Changing a minibinder against a Sphingomonas PilZ domain

An arginine stands out in the middle of this binding site, a long, charged side chain on a strand rich in alanine and valine. It belongs to the target, a PilZ domain-containing protein from Sphingomonas, and the sequence used may be just one domain of it.

Target sequence: MTARAKPKDARRAPRSPVECRATARVAVSVELLDASVNGLRARLSIPLPVGTTLKMGLPGGVQRHARIIWSTDGEIGCEFLASLSSEELELLLAATPDARPR

The starting design, an 82-residue minibinder: GYSVEDELGKGKNYVEFPMSAEAKSMEEAAESLAKTMIDYTKKNSGKEYPKVVIKIDKKRNEGLIVLYSKTGKIVMFVDFQQ

Two binder strands made backbone hydrogen bonds along the stretch carrying that arginine, target Arg25. All structures and binding effects here were predicted by computation, and none was measured. Each trial applied script-chosen mutations to the current lead, the best binder so far.

Trial 1 changed alanine 23 to leucine, and predicted affinity decreased sharply. The alanine had made a backbone hydrogen bond with target Cys20, but the mutant could not be placed reliably on the target. There may be little room for a larger side chain here.

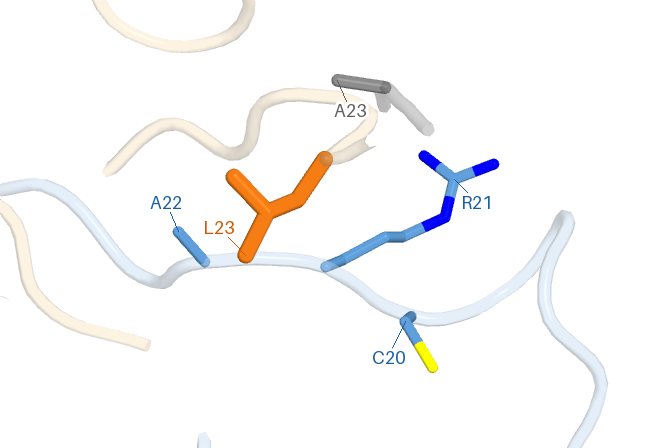
Alanine 23 to leucine near target Cys20, Arg21 and Ala22, with the old side chain gray, the new one orange and target residues blue. Only one of the repeated predictions is pictured each time, with dashes for its possible hydrogen bonds; the text follows the consensus of the predictions, so the two can differ.

Trial 2, valine 4 to tryptophan, left predicted affinity about the same. From the binder's first helix, valine had touched target Ala27, and the larger ring also reached target Arg25 and Val26. Losses elsewhere, including binder Leu8's contact with that alanine, may have offset the gain.

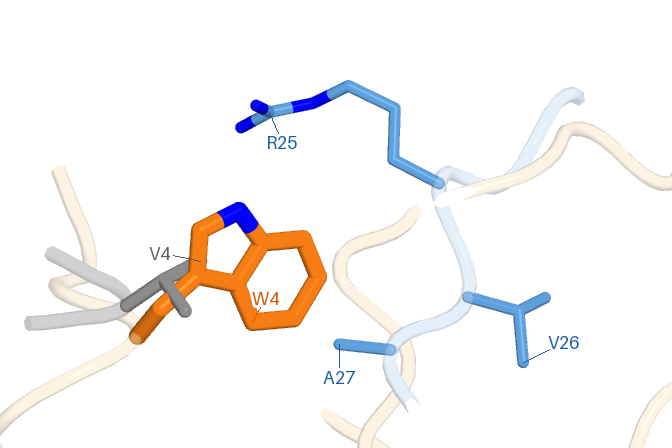
Valine 4 to tryptophan beside target Arg25, Val26 and Ala27.

In trial 3, glutamate 5 to alanine had a strongly negative predicted effect. Neither side chain at this helix position made steady contact with the target. Binder Phe17 lost touch with target Val28, but the contacts do not readily explain so large a drop.

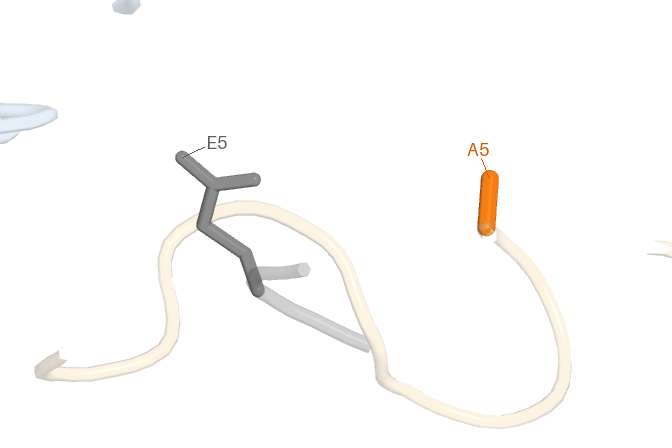
Glutamate 5 to alanine, with the old binder overlaid on the new pose and no target residue close enough to draw.

Trial 4 changed valine 15 to isoleucine, with a roughly neutral predicted effect. This first-strand position kept its backbone bond to target Val28 and its hydrophobic contacts with target Val30, Leu54 and Met56. The extra carbon reached target Leu44, but binder Phe17 lost some packing, suggesting an even trade.

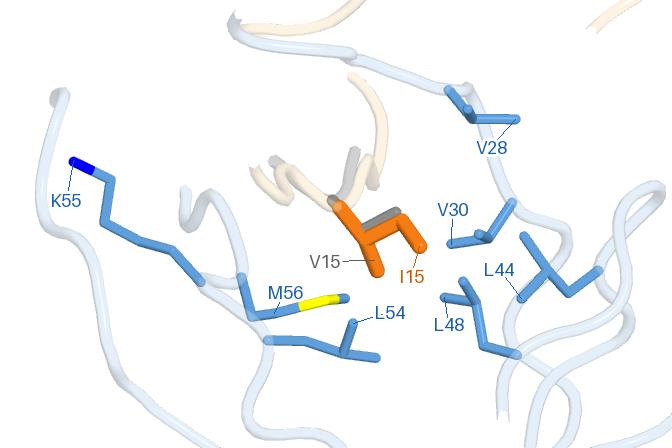
Valine 15 to isoleucine among target Val30, Leu44, Leu54 and Met56.

Trial 5 combined valine 4 to threonine, leucine 8 to arginine and glutamine 81 to arginine, and was about level by the score. The first helix gave up most of its packing against target Ala27, while the threonine gained a hydrogen bond to target Arg25. Position 81 kept its backbone bond to target Thr23.

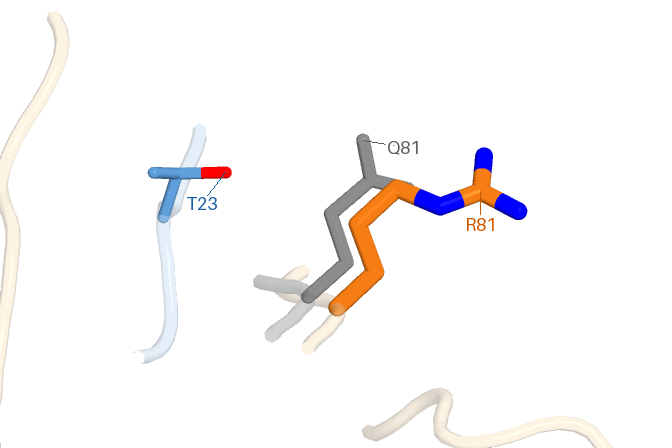
Glutamine 81 to arginine beside target Thr23.

In trial 6, alanine 23 to valine, serine 25 to methionine and aspartate 79 to tryptophan were predicted to destabilize the complex severely. No dependable arrangement emerged. Tryptophan could not replace the aspartate's salt bridge to target Arg25, and position 23 again grew beside target Cys20, so either could have contributed.

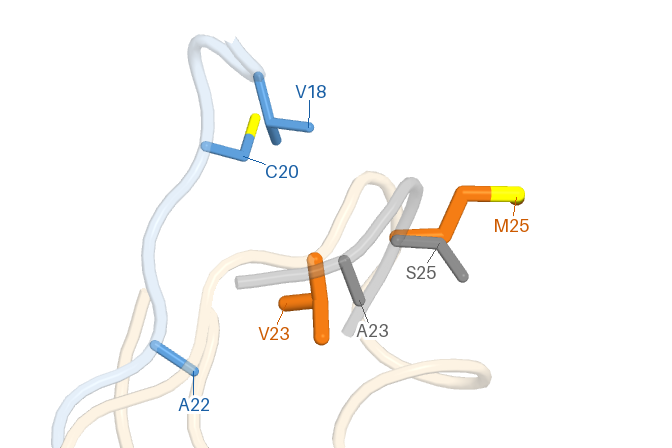
Alanine 23 to valine and serine 25 to methionine near target Val18, Cys20 and Ala22.

Trial 7 made tyrosine 14 to arginine, phenylalanine 17 to leucine and lysine 24 to methionine, and was far inferior by the score. The tyrosine had rested on target Gly57, and the phenylalanine against target Val26, Val28, Leu48 and Leu54. The mutant's placement was uncertain, and no single mutation could be blamed.

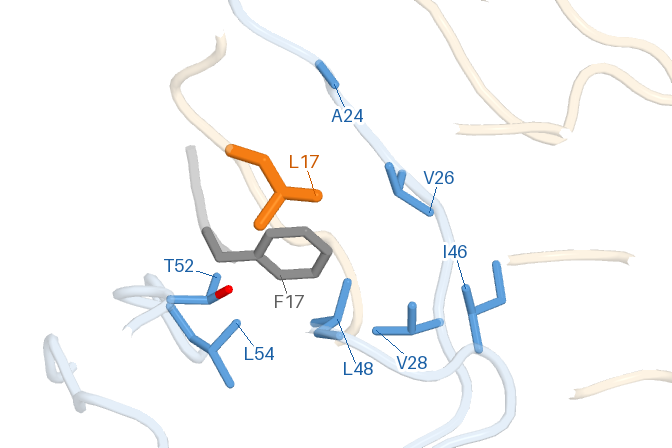
Phenylalanine 17 to leucine among target Val26, Val28, Leu48 and Leu54.

With glutamate 16 to proline in trial 8, predicted affinity decreased steeply. The glutamate had lain against target Arg25 and Ala27 and made a backbone bond with target Lys55. Proline lacks an amide hydrogen and fits strands poorly, which probably explains why no convincing complex formed in the model.

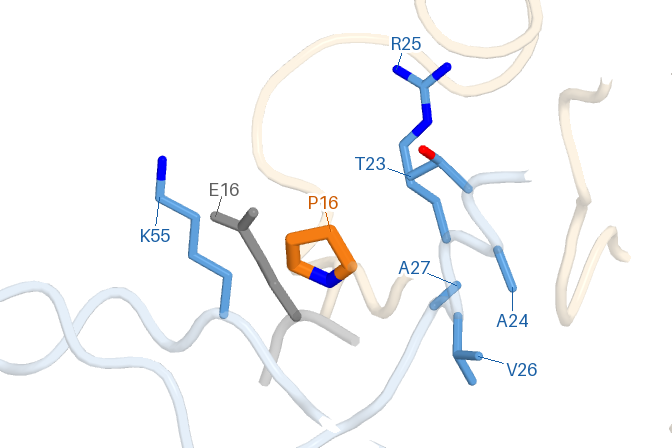
Glutamate 16 to proline near target Arg25, Ala27 and Lys55.

Trial 9 joined valine 15 to leucine, alanine 23 to serine and phenylalanine 77 to glutamate, for a large negative predicted effect. All three positions kept their backbone bonds, although binder Val4 and Asn44 lost packing contacts. Preserving the strand pairing was apparently not enough.

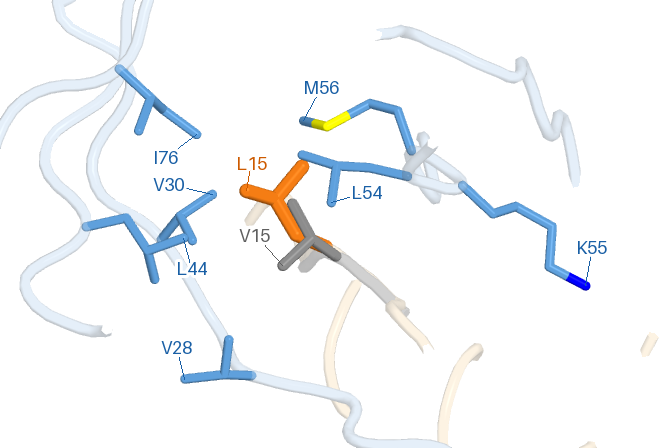
Valine 15 to leucine among target Val30, Leu44, Leu54 and Met56.

Trial 10, leucine 8 to isoleucine, was inferior by the score. Both side chains touched target Ala27, but binder Asn44 lost its hydrogen bond to the backbone of target Ser45. Isoleucine branches closer to the backbone and may have suited the helix less well.

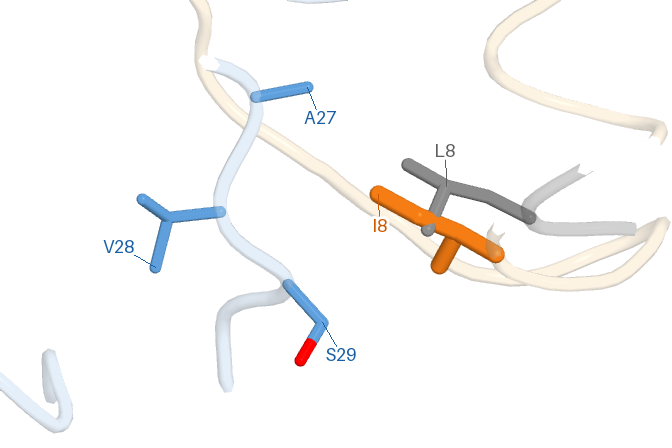
Leucine 8 to isoleucine beside target Ala27, Val28 and Ser29.

Trial 11 introduced phenylalanine 17 to tyrosine, serine 25 to leucine and aspartate 79 to leucine, and predicted affinity decreased greatly. The binder found no trustworthy position. Plausible causes include a hydroxyl entering the hydrophobic patch around target Leu48 and the loss of the salt bridge to target Arg25.

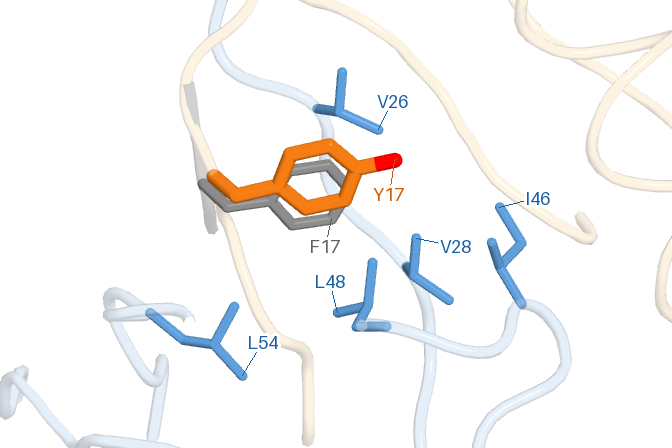
Phenylalanine 17 to tyrosine among target Val26, Ile46, Leu48 and Leu54.

In trial 12, glutamate 5 to arginine, leucine 8 to phenylalanine and alanine 29 to glutamate were predicted to be strongly destabilizing. The leucine had contacted target Ala27 and the alanine had grazed target Cys20, but the new complex was too uncertain to interpret. As in trial 3, replacing binder Glu5 accompanied a large drop.

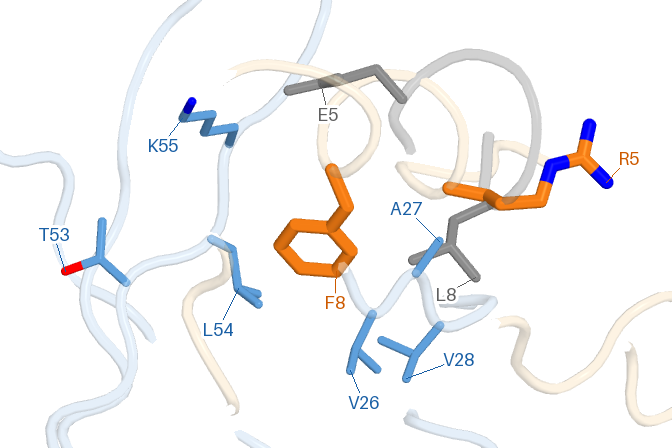
Leucine 8 to phenylalanine and glutamate 5 to arginine, with the old binder overlaid on the new pose, near target Ala27 and Lys55.

Trial 13 combined lysine 10 to glutamate, phenylalanine 17 to leucine and alanine 21 to valine, and predicted affinity increased. All three entered the current lead. Position 10 made no steady target contact, the leucine still met target Leu48 and Leu54, and the valine kept the backbone bond to target Ala22. Nearby, binder Ser20 gained a hydrogen bond to target Arg21. The same leucine had appeared in trial 7, so credit belongs to the combination.

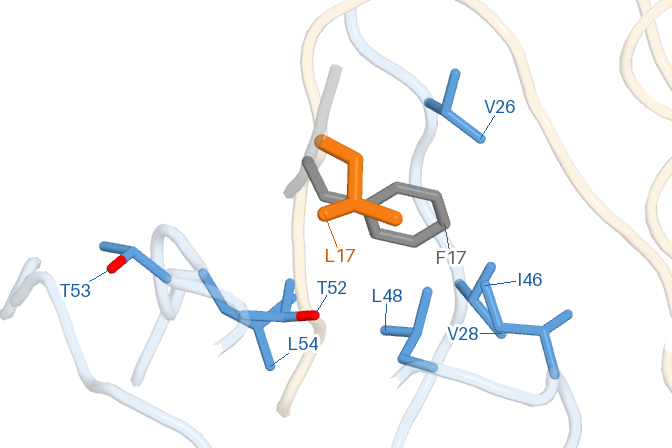
Phenylalanine 17 to leucine near target Val26, Leu48 and Leu54.

For trial 14, asparagine 13 to tryptophan, serine 20 to glutamine and valine 75 to tyrosine, the predicted effect was negative. The tryptophan spread across a hydrophobic surface including target Leu32, Met56 and Leu58, while position 20 lost its hydrogen bond to target Arg21. Broader contact at one position did not guarantee a better design.

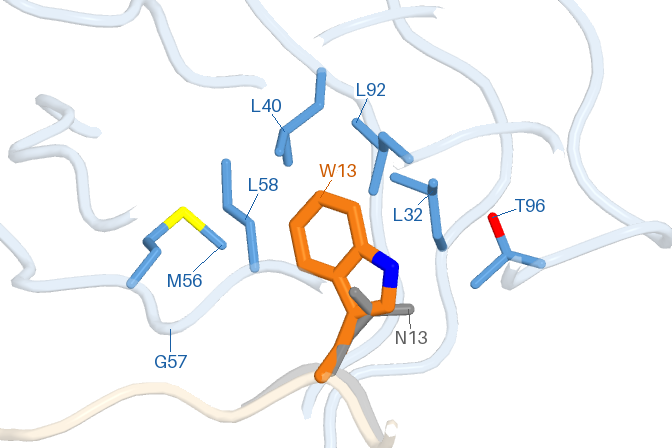
Asparagine 13 to tryptophan among target Leu32, Met56, Leu58 and Leu92.

In trial 15, lysine 12 to glutamate was predicted to stabilize the complex, and it joined the current lead. The lysine, in a binder loop, had only brushed target Ser29 and Gly57. Glutamate formed a hydrogen bond with that serine, a likely source of the gain since carboxylates are good acceptors.

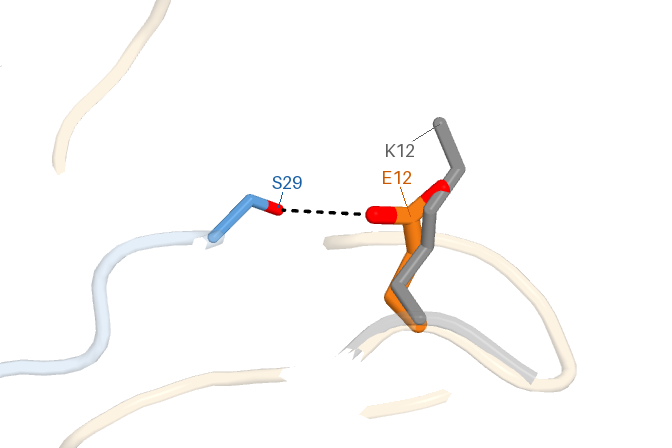
Lysine 12 to glutamate beside target Ser29.

Trial 16 brought tyrosine 14 to phenylalanine, lysine 24 to glutamate and tyrosine 49 to arginine, and was markedly inferior by the score. The binder shifted, with position 14 pairing with target Lys55 instead of Gly57. Binder Asn13 and Val15 also lost their original backbone partners, suggesting a less favorable strand alignment.

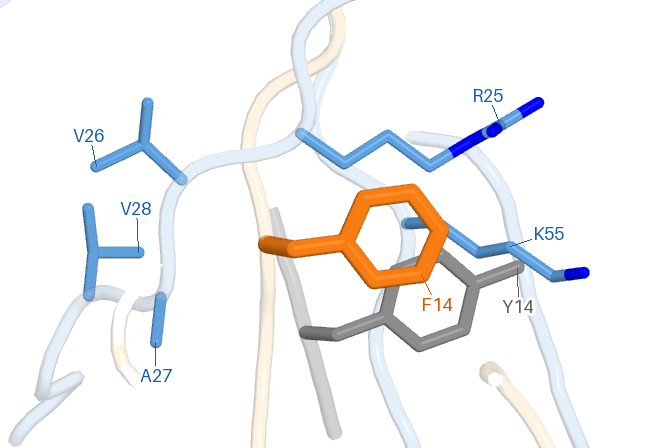
Tyrosine 14 to phenylalanine, with the old binder overlaid on the new pose, near target Arg25, Val26 and Lys55.

Trial 17 made valine 15 to isoleucine, leucine 17 to phenylalanine and glutamine 81 to asparagine, and predicted affinity decreased. Isoleucine again reached target Leu44, while position 17 gained target Ile46 but lost Leu48 and Leu54, perhaps through crowding between the enlarged side chains. Position 81 also lost its backbone bond, which by then was to target Arg21.

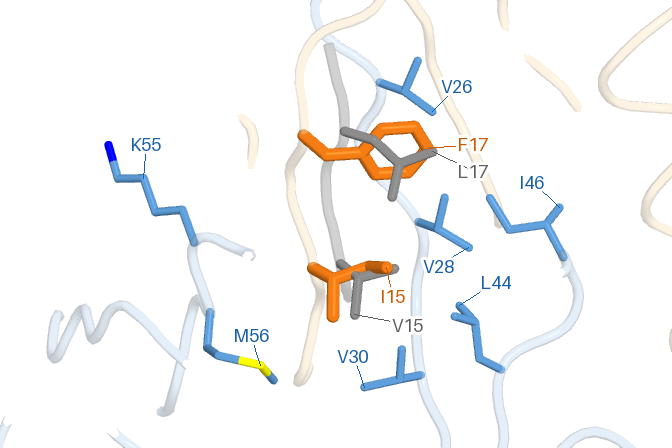
Valine 15 to isoleucine and leucine 17 to phenylalanine among target Val26, Val28, Leu44 and Ile46.

Trial 18 combined leucine 17 to phenylalanine, serine 20 to threonine and phenylalanine 80 to tyrosine, and was superior by the score, becoming the current lead. With binder Val15 alongside, the ring at 17 reached target Ile46 while retaining Val26, Leu48 and Leu54. Threonine rested against target Arg21 without the serine's hydrogen bond, and tyrosine kept the contacts with target Cys20 and Ala22. Fuller hydrophobic packing may have helped, though no mutation was tested alone.

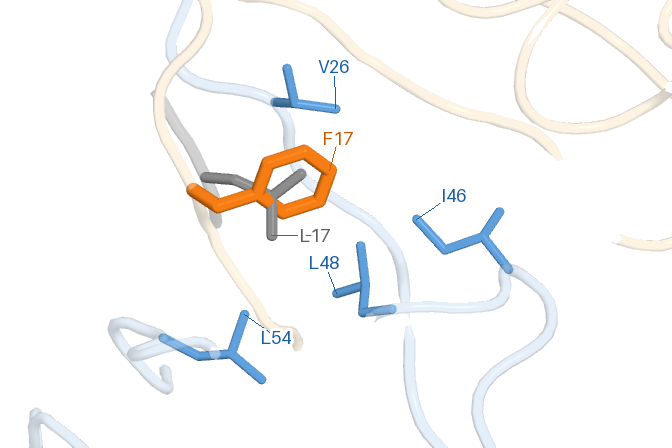
Leucine 17 to phenylalanine among target Val26, Ile46, Leu48 and Leu54.

That design was the best overall: GYSVEDELGEGENYVEFPMTVEAKSMEEAAESLAKTMIDYTKKNSGKEYPKVVIKIDKKRNEGLIVLYSKTGKIVMFVDYQQ

It was far superior to the start by the score, with a confidently modelled interface. It carried lysine 10 to glutamate, lysine 12 to glutamate, serine 20 to threonine, alanine 21 to valine and phenylalanine 80 to tyrosine. Its fourth strand had also slid two residues along the target, and binder Glu16 had replaced Asp79 as the salt-bridge partner of target Arg25.

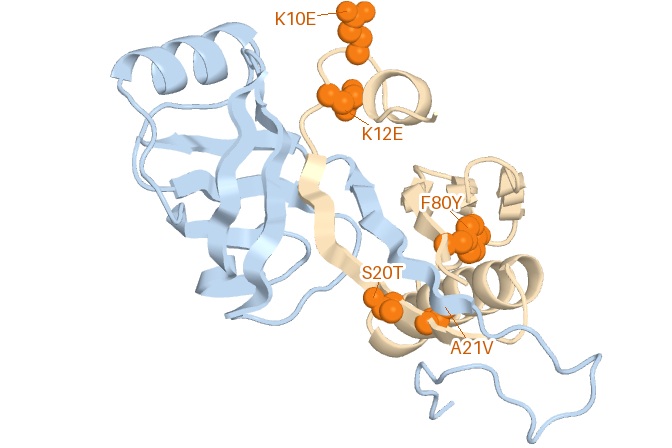
The final complex, with the target pale blue, the binder pale orange and side chains that differ from the start as orange spheres.

For this target, the predictions favor backbone pairing along target Cys20 to Val30, carried by binder positions 13 to 23 and 75 to 81. They favor binder Val15 and Phe17 together on the hydrophobic patch around target Val26 and Leu54, an acidic partner for target Arg25, and glutamate at binder position 12 facing target Ser29, the only gain isolated to one mutation. They also favor keeping a small alanine at binder position 23, leucine at 8 and, for unclear reasons, glutamate at 5. They argue against proline in the pairing strand at 16, against combinations that pull the first strand out of alignment, and against adding bulk merely to touch more of the target.